# Design review: a minibinder for TusD

The target is the sulfurtransferase complex subunit TusD from Gammaproteobacteria.

Target sequence: MQRISVLITSSPESLTACLDAVAFCRAAIDEGQSIDQIFFYQAGVYHANGLMDASANEVDLTKAWQSLAAEHAIPLLVCVGAASKRGVVDAEQATQAGLPQHNLFEPFKQVGLGEFFTLLHNSTKLVQF

Starting binder sequence: VRVWDEDPEEEAVNFSDIGIDVEIEGVDPEKDKVVGALLLYDEAADKYIVFFRLRDENGNKKPAFVYIDSPDDGDFDPNKYYQ

A model of the two together, with the target as the first chain:
Amino acid sequence: MQRISVLITSSPESLTACLDAVAFCRAAIDEGQSIDQIFFYQAGVYHANGLMDASANEVDLTKAWQSLAAEHAIPLLVCVGAASKRGVVDAEQATQAGLPQHNLFEPFKQVGLGEFFTLLHNSTKLVQF
Amino acid sequence: VRVWDEDPEEEAVNFSDIGIDVEIEGVDPEKDKVVGALLLYDEAADKYIVFFRLRDENGNKKPAFVYIDSPDDGDFDPNKYYQ
Repeated sequence: MQRISVLITSSPESLTACLDAVAFCRAAIDEGQSIDQIFFYQAGVYHANGLMDASANEVDLTKAWQSLAAEHAIPLLVCVGAASKRGVVDAEQATQAGLPQHNLFEPFKQVGLGEFFTLLHNSTKLVQF
Repeated sequence: VRVWDEDPEEEAVNFSDIGIDVEIEGVDPEKDKVVGALLLYDEAADKYIVFFRLRDENGNKKPAFVYIDSPDDGDFDPNKYYQ
């Protein structure tokens, strides 16, 4: 059984790459493999923006990730530095920074690159989208 | 899509041979083999970071990382671990 870390650096605007990422995770799970983490970095942090309106986009990628994670207990991890740089912040960070709003909600969790590395060490395979 | 797969035995080199002259705690440059590498731009540091998967002389996998100033540092191609 493979234990897979998934790294997402593609923006949700790169729809094909991101649909491939979701499909890969589902196919891997269907084959009896496990997903240790889905880690969002760089432009990938926009997947965790809970205020994006999917009506202009036939697929709501944020909901797709949330559904996948809920079904299989997969961590949805978002790099805190990359997210805050791009205006993707949770309630605690918004309060600490004096920002008027927040837009990152559970099950997405802000962590550092150190967490990515720690979980990657225990995985047998890494796939990047 | 990039895929970092398991141990490519024919491509494993000693850590000392990758051309990055940095001491890393817990790494034996003469015995530890590089069996995976991932190059990322660390936006917070404004530097590149290389995550390594190493294999010690007993076959045990262990992590390491190093910051580099340029993606071309060293004598190894981290992309050869992507399939």

All structures and effects on binding described here are computed, so they are plausible estimates rather than measurements.

## The edge strand and the helix-facing sheet

Round 1 applies V3I+I49V+F51Y to the binder and is predicted to boost binding greatly. On the third strand, F51 touches only target F117, whereas Y51 also reaches L120 and H121 of the same helix and hydrogen bonds to the histidine. V49 gains a contact with target F117. On the first strand, I3 keeps target V127 but leaves target K125. The tyrosine hydroxyl plausibly helps, though this round cannot divide the credit. All three mutations enter the working design.

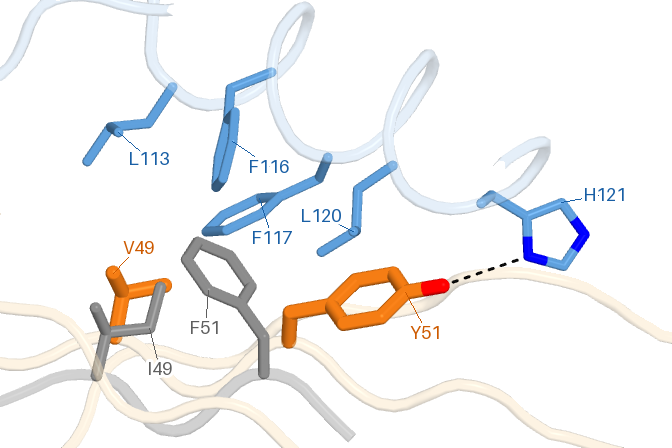
F51Y and I49V beside target F117, L120 and H121, with old side chains in gray, new ones in orange and target residues in blue. Each close-up shows one of several predicted models, with close polar atoms joined by dashes; a bond that most other predictions lack is treated as absent in the text.

Round 2 makes the reversal I3V, which is predicted to diminish binding. Valine touches target K125 again as well as V127, but binder Y51 loses its hold on target H121. Isoleucine therefore contributes in its own right, perhaps because its extra carbon seats the sheet better, and it stays.

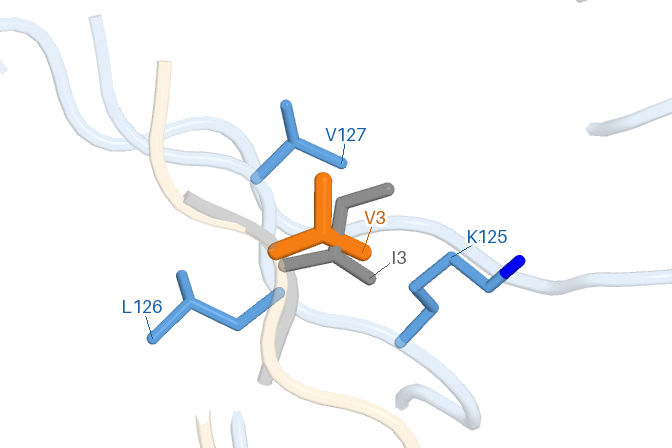
I3V beside target K125, L126 and V127.

In round 3, I3M+D5L+Q83G sharply diminishes predicted binding. M3 lies against target K125 and V127, while the loop residue L5 gives up aspartate's packing and salt bridge with that lysine. Position 83 has no lasting target contact in either form. Replacing a branched strand residue with flexible methionine may be costly, but no single mutation can be blamed, and none is kept.

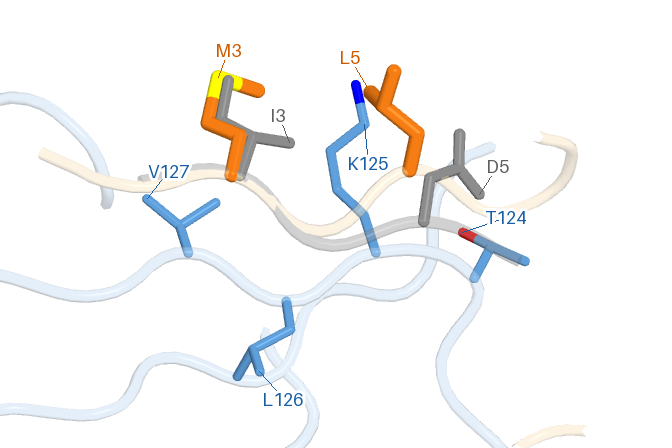
I3M and D5L along target T124 to V127.

Round 4 tests Y51V, and modelled binding is greatly diminished. Tyrosine spans target F117, L120 and H121; with valine, the binder cannot be placed reliably on the target at all. A short, branched side chain probably cannot cover the same stretch of helix. Y51 remains.

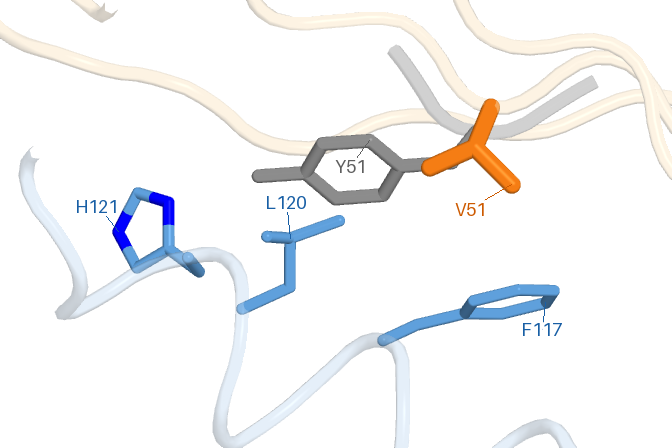
Y51V facing target F117, L120 and H121.

## The first strand, its loop and the end of the target helix

Round 5 introduces D7L and is predicted to boost binding. Neither side chain at this loop position makes steady contact with the target. Elsewhere, binder K61 now rests against target H121 and hydrogen bonds to its backbone, replacing a bond made through the lysine's own backbone. The local contacts do not explain the gain, which may be indirect. L7 joins the working design.

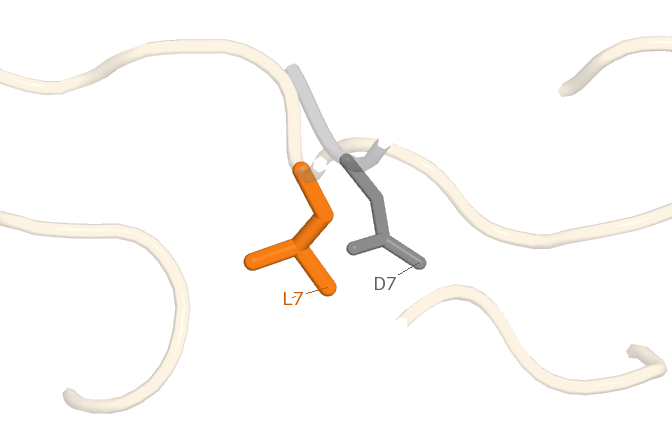
D7L, with no target residue near enough to be drawn.

With R53Q in round 6, binding is expected to diminish. From the third strand, arginine hydrogen bonds to the backbone of target L120, H121 and S123, while glutamine reaches only H121. The end of a helix exposes carbonyl oxygens, which probably favor a long, positive side chain with several hydrogen bond donors. R53 is retained.

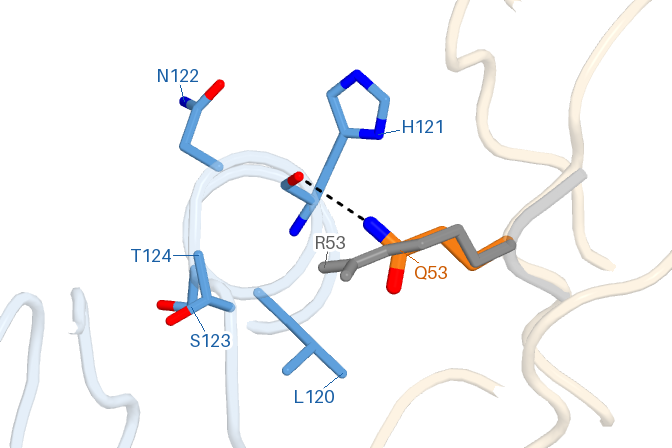
R53Q near target L120, H121 and S123.

Round 7, Y51I, is predicted to diminish binding substantially. Tyrosine covers target F117 and L120 in the current model, but isoleucine touches only F117. Binder L40 also loses target F117, and binder E43 slips off target A82 and K85. Together with the valine result, this suggests that hydrophobicity cannot replace the reach and flat face of the ring. The mutation is dropped.

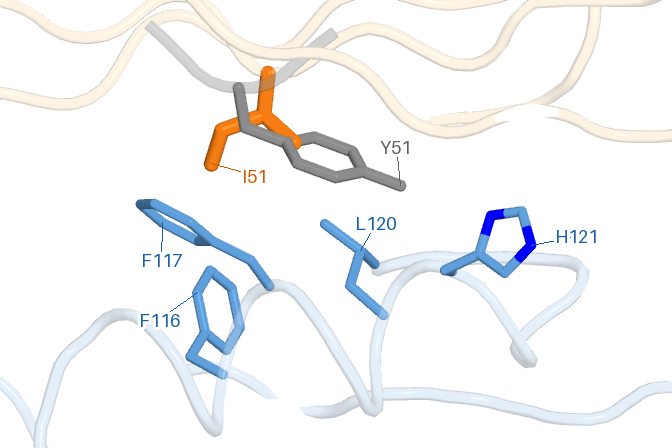
Y51I against target F116, F117, L120 and H121.

Round 8 brings R2N, which greatly diminishes computed binding. Both residues pair with target Q128 through the backbone, so the local contact does not account for the difference. Farther away, binder L40 loses target Y41 and binder K61 loses target H121. Asparagine is a relatively poor strand former and may unsettle the binder's first strand. Arginine stays.

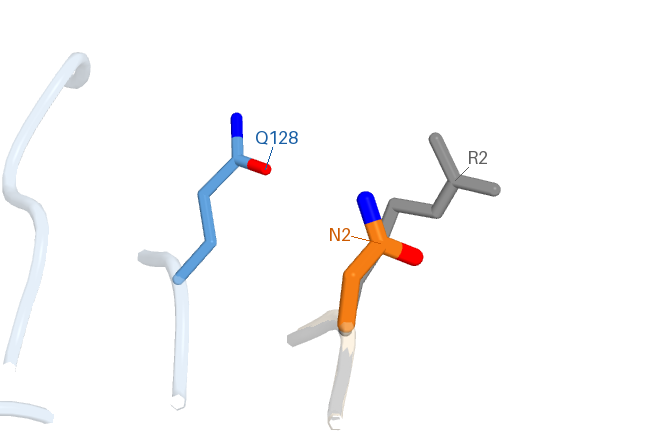
R2N opposite target Q128.

In round 9, L7N leaves predicted binding about the same. Neither residue holds on to the target, although binder K61 stops packing against target H121. Since a polar and a hydrophobic side chain do similarly well, the gain in round 5 may come from removing aspartate's charge. The working design keeps L7.

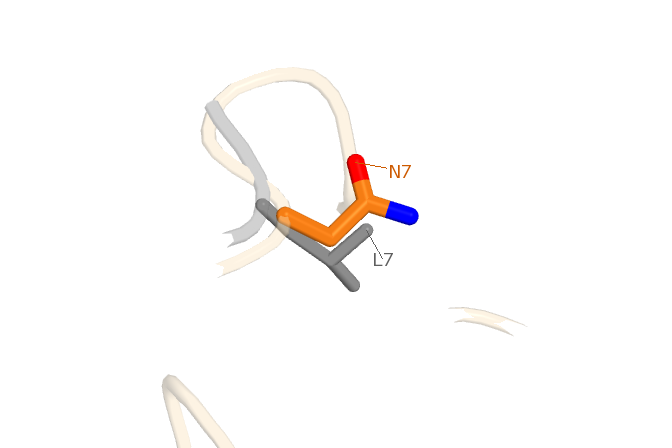
L7N, with no target residue close enough to show.

R2L, in round 10, is predicted to make little difference to binding. The backbone hydrogen bond to target Q128 persists, and leucine adds packing against that residue without evident benefit. Arginine and leucine both suit a strand better than asparagine does, so backbone shape may matter more here than charge. R2 is carried forward.

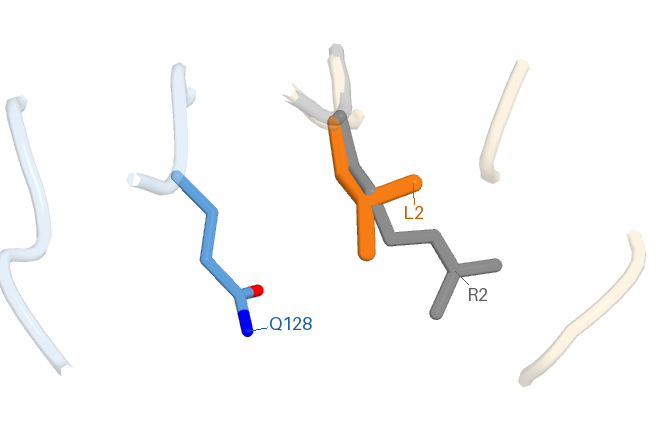
R2L opposite target Q128.

## The central sheet and its rim

Round 11 makes the mutation D42F, and predicted binding diminishes steeply. This second-strand position touches target L113 either way, but its neighbor E43 loses contact with target A82 and K85, and binder Y82 loses its hydrogen bond to target Q128. The bulky ring may displace the adjoining loop. D42 is kept.

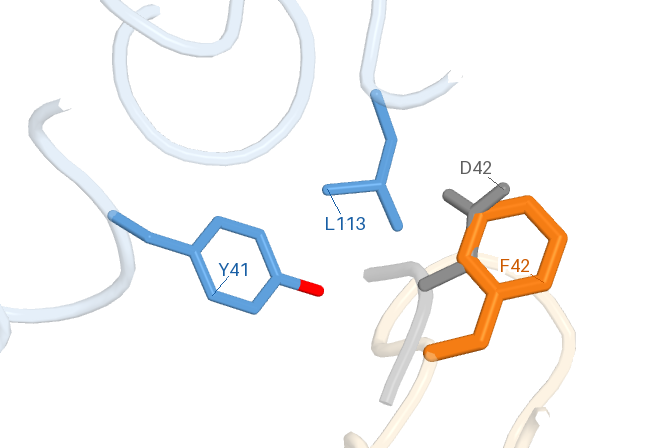
D42F near target Y41 and L113.

Round 12 combines I3V+P63Q+Y82R and is predicted to diminish binding severely. V3 still touches target V127, and Q63 on the fourth strand still touches target H121, but R82 in the terminal loop loses tyrosine's hydrogen bond to target Q128. I3V is already unfavorable alone; the lost bond and the removal of a rigid proline may add to the cost. All three are set aside.

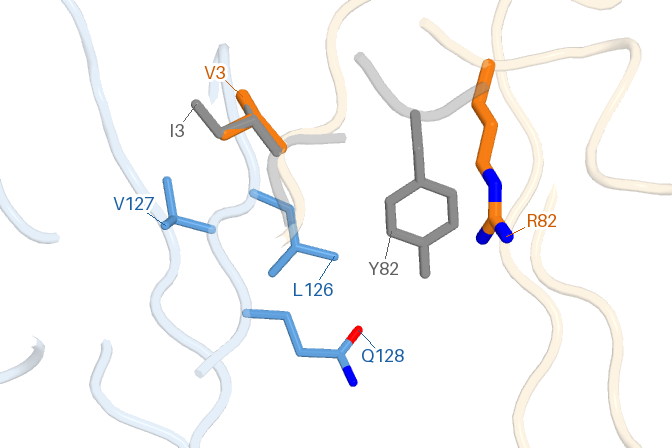
I3V and Y82R beside target L126, V127 and Q128.

In round 13, R53K diminishes modelled binding. Lysine keeps the hydrogen bonds to the backbone of target H121 and S123 and leans on the histidine, but misses target L120. Binder K61 also lets go of target H121. Positive charge alone seems insufficient, probably because arginine's broad guanidinium group can bridge more carbonyls than a single amine. R53 stays in place.

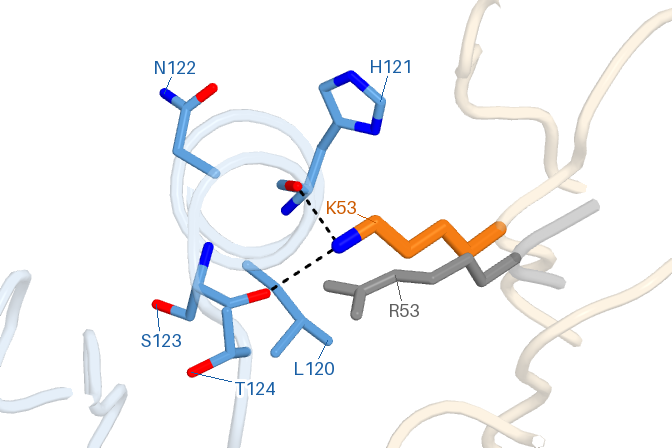
R53K near target L120, H121 and S123.

Round 14 applies V1L+Y51I+K62M, and binding is expected to diminish greatly. Beforehand, V1 touches target F129, Y51 covers target F117 and L120, and K62 only grazes target H121. The variant has no dependable bound arrangement from which to read new contacts. Y51I is the likeliest cause, given its effect alone, and the working design is unchanged.

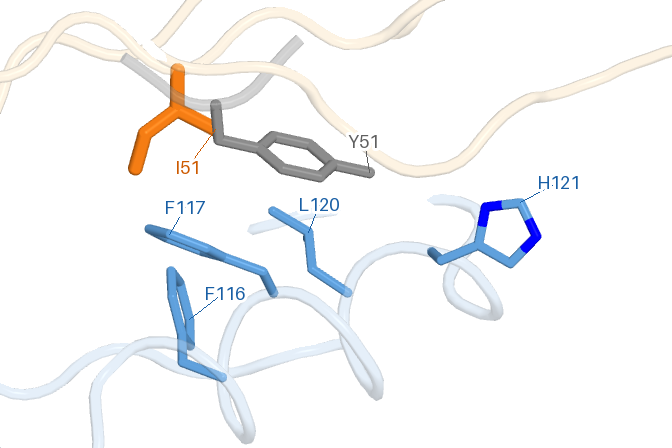
Y51I facing target F116, F117, L120 and H121.

L40F, in round 15, is predicted to diminish binding. On the second strand, leucine sits against target Y41, F116 and F117. Phenylalanine keeps these and also reaches target L7 and L113, yet binder L38 loses target F116 and binder Y82 loses its bond to target Q128. The rigid ring may gain its contacts at the expense of the surrounding fit. L40 is retained.

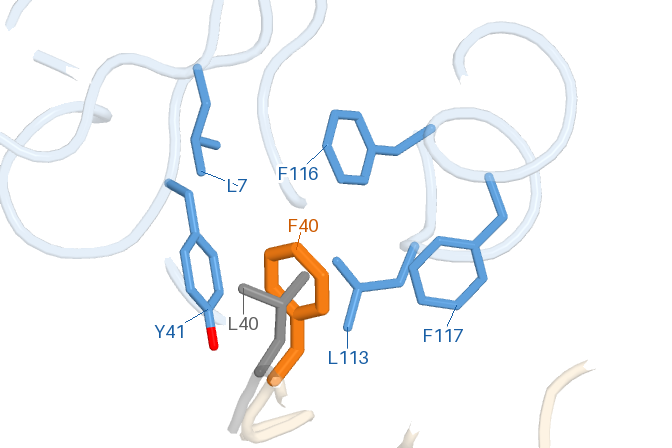
L40F among target L7, Y41, L113, F116 and F117.

## The amino-terminal segment and the hydrophobic center

Round 16 tests V1L alone, and predicted binding holds roughly steady. Leucine keeps the contact with target F129 and extends to target V127. Extra packing at a chain end, which is often mobile, may be worth little. The result also makes V1L an unlikely cause of the loss in round 14. V1 remains.

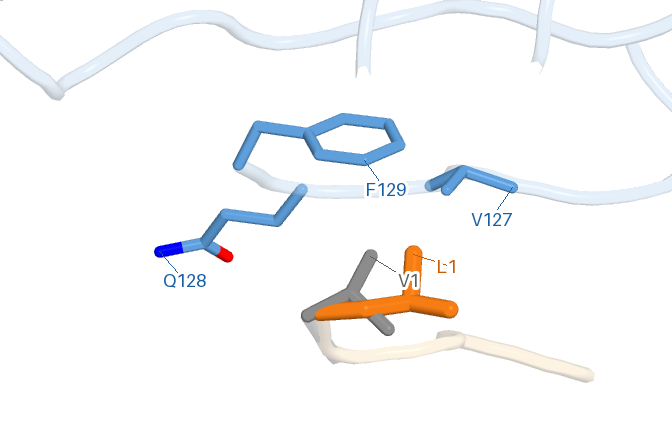
V1L beside target V127, Q128 and F129.

Round 17 tests D5Q, which is predicted to boost binding. Glutamine still lies against target K125 but no longer forms a salt bridge with it, so the contacts offer no clear explanation. An exposed salt bridge often yields little net energy, and a neutral amide may be cheaper to shield from water. Q5 enters the working design.

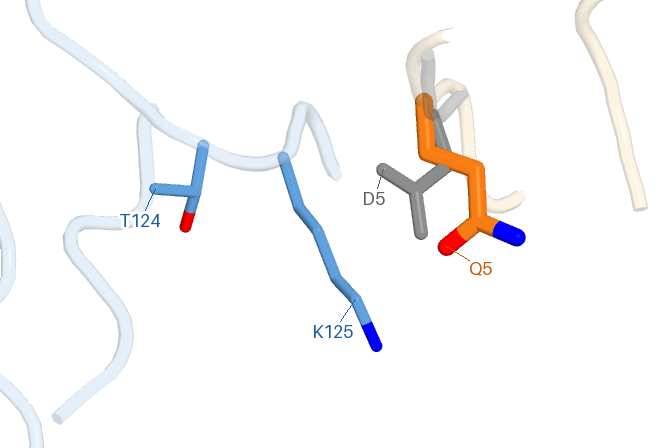
D5Q near target T124 and K125.

In round 18, Q5D+E23N+L40M leaves computed binding essentially unchanged. D5 restores the salt bridge to target K125, and loop position 23 makes no stable target contact before or after. M40 keeps leucine's partners and adds target L7 and L113, as phenylalanine does, but without the losses elsewhere. Flexible methionine might offset the return to aspartate, though its effect cannot be separated from that of E23N. The set is not adopted.

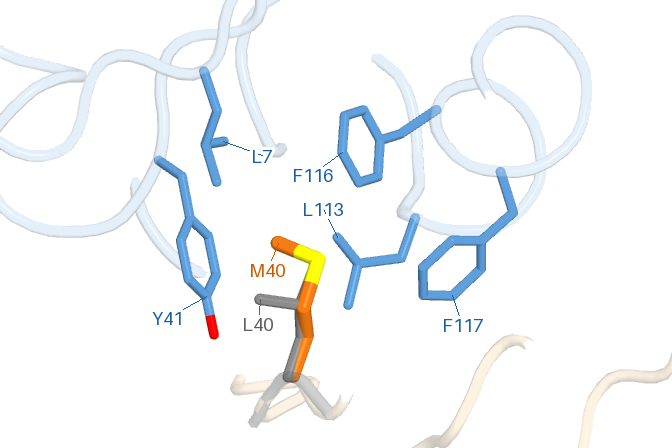
L40M among target L7, Y41, L113, F116 and F117.

Round 19 combines L38F+L40F+R53T and is predicted to diminish binding strongly. On the second strand, F38 keeps target L126 but loses F116, while F40 adds target L113. T53 makes none of arginine's hydrogen bonds to the target backbone, presumably because it is too short. L40F and other replacements of R53 are unfavorable alone, so the role of L38F is unresolved. None is kept.

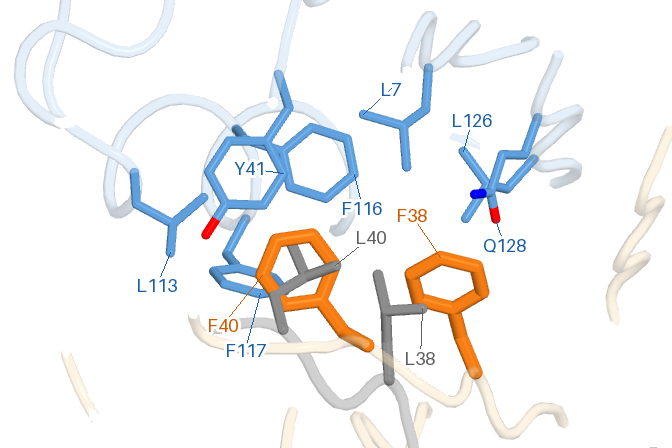
L38F and L40F near target Y41, L113, F116, F117 and L126.

## The whole interface

The best design overall is the working design from round 17, carrying V3I+D5Q+D7L+I49V+F51Y. Together these mutations are predicted to boost binding greatly over the start, and the interface is modelled with confidence.

Final binder sequence: VRIWQELPEEEAVNFSDIGIDVEIEGVDPEKDKVVGALLLYDEAADKYVVYFRLRDENGNKKPAFVYIDSPDDGDFDPNKYYQ

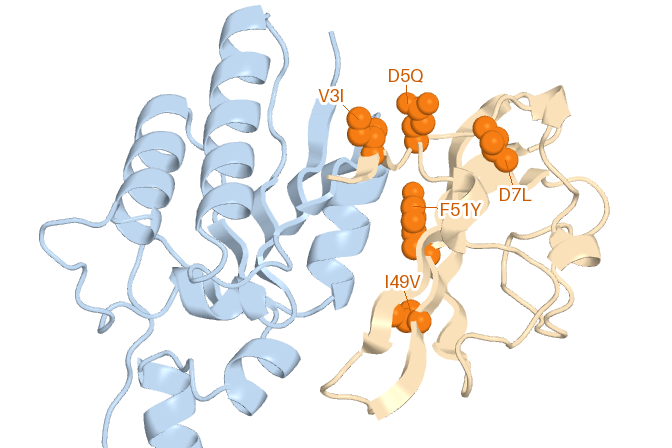
The final complex, with the target in pale blue, the binder in pale orange and side chains that differ from the start as orange spheres.

The predictions favor a binder that pairs one strand with the target's last strand and lays its sheet over the neighboring helix. Binder R2 and W4 supply the backbone pairing with target Q128 and L126. Position 2 accepts arginine or leucine, and position 3 prefers isoleucine to valine. In the following loop, neutral side chains are favored over aspartate: glutamine at 5, and leucine or asparagine at 7.

Against target F116 and F117, the favored surface has moderately sized aliphatic residues at binder positions 38, 40 and 49, alongside binder F65. Position 51 does best with tyrosine, whose ring extends toward target L120 and H121. Position 53 does best with arginine, which bonds to the backbone at the helix end. At the rim, binder K61 and P63 meet target H121, binder E43 forms a salt bridge with target R86, and binder Y82 bonds to target Q128, although none of these is tested alone.

The predictions argue against asparagine at binder position 2, phenylalanine at 40 or 42, branched aliphatic residues at 51 and shorter substitutes for arginine at 53. They favor side chains that preserve the fit of the whole sheet over those that simply touch more of the target.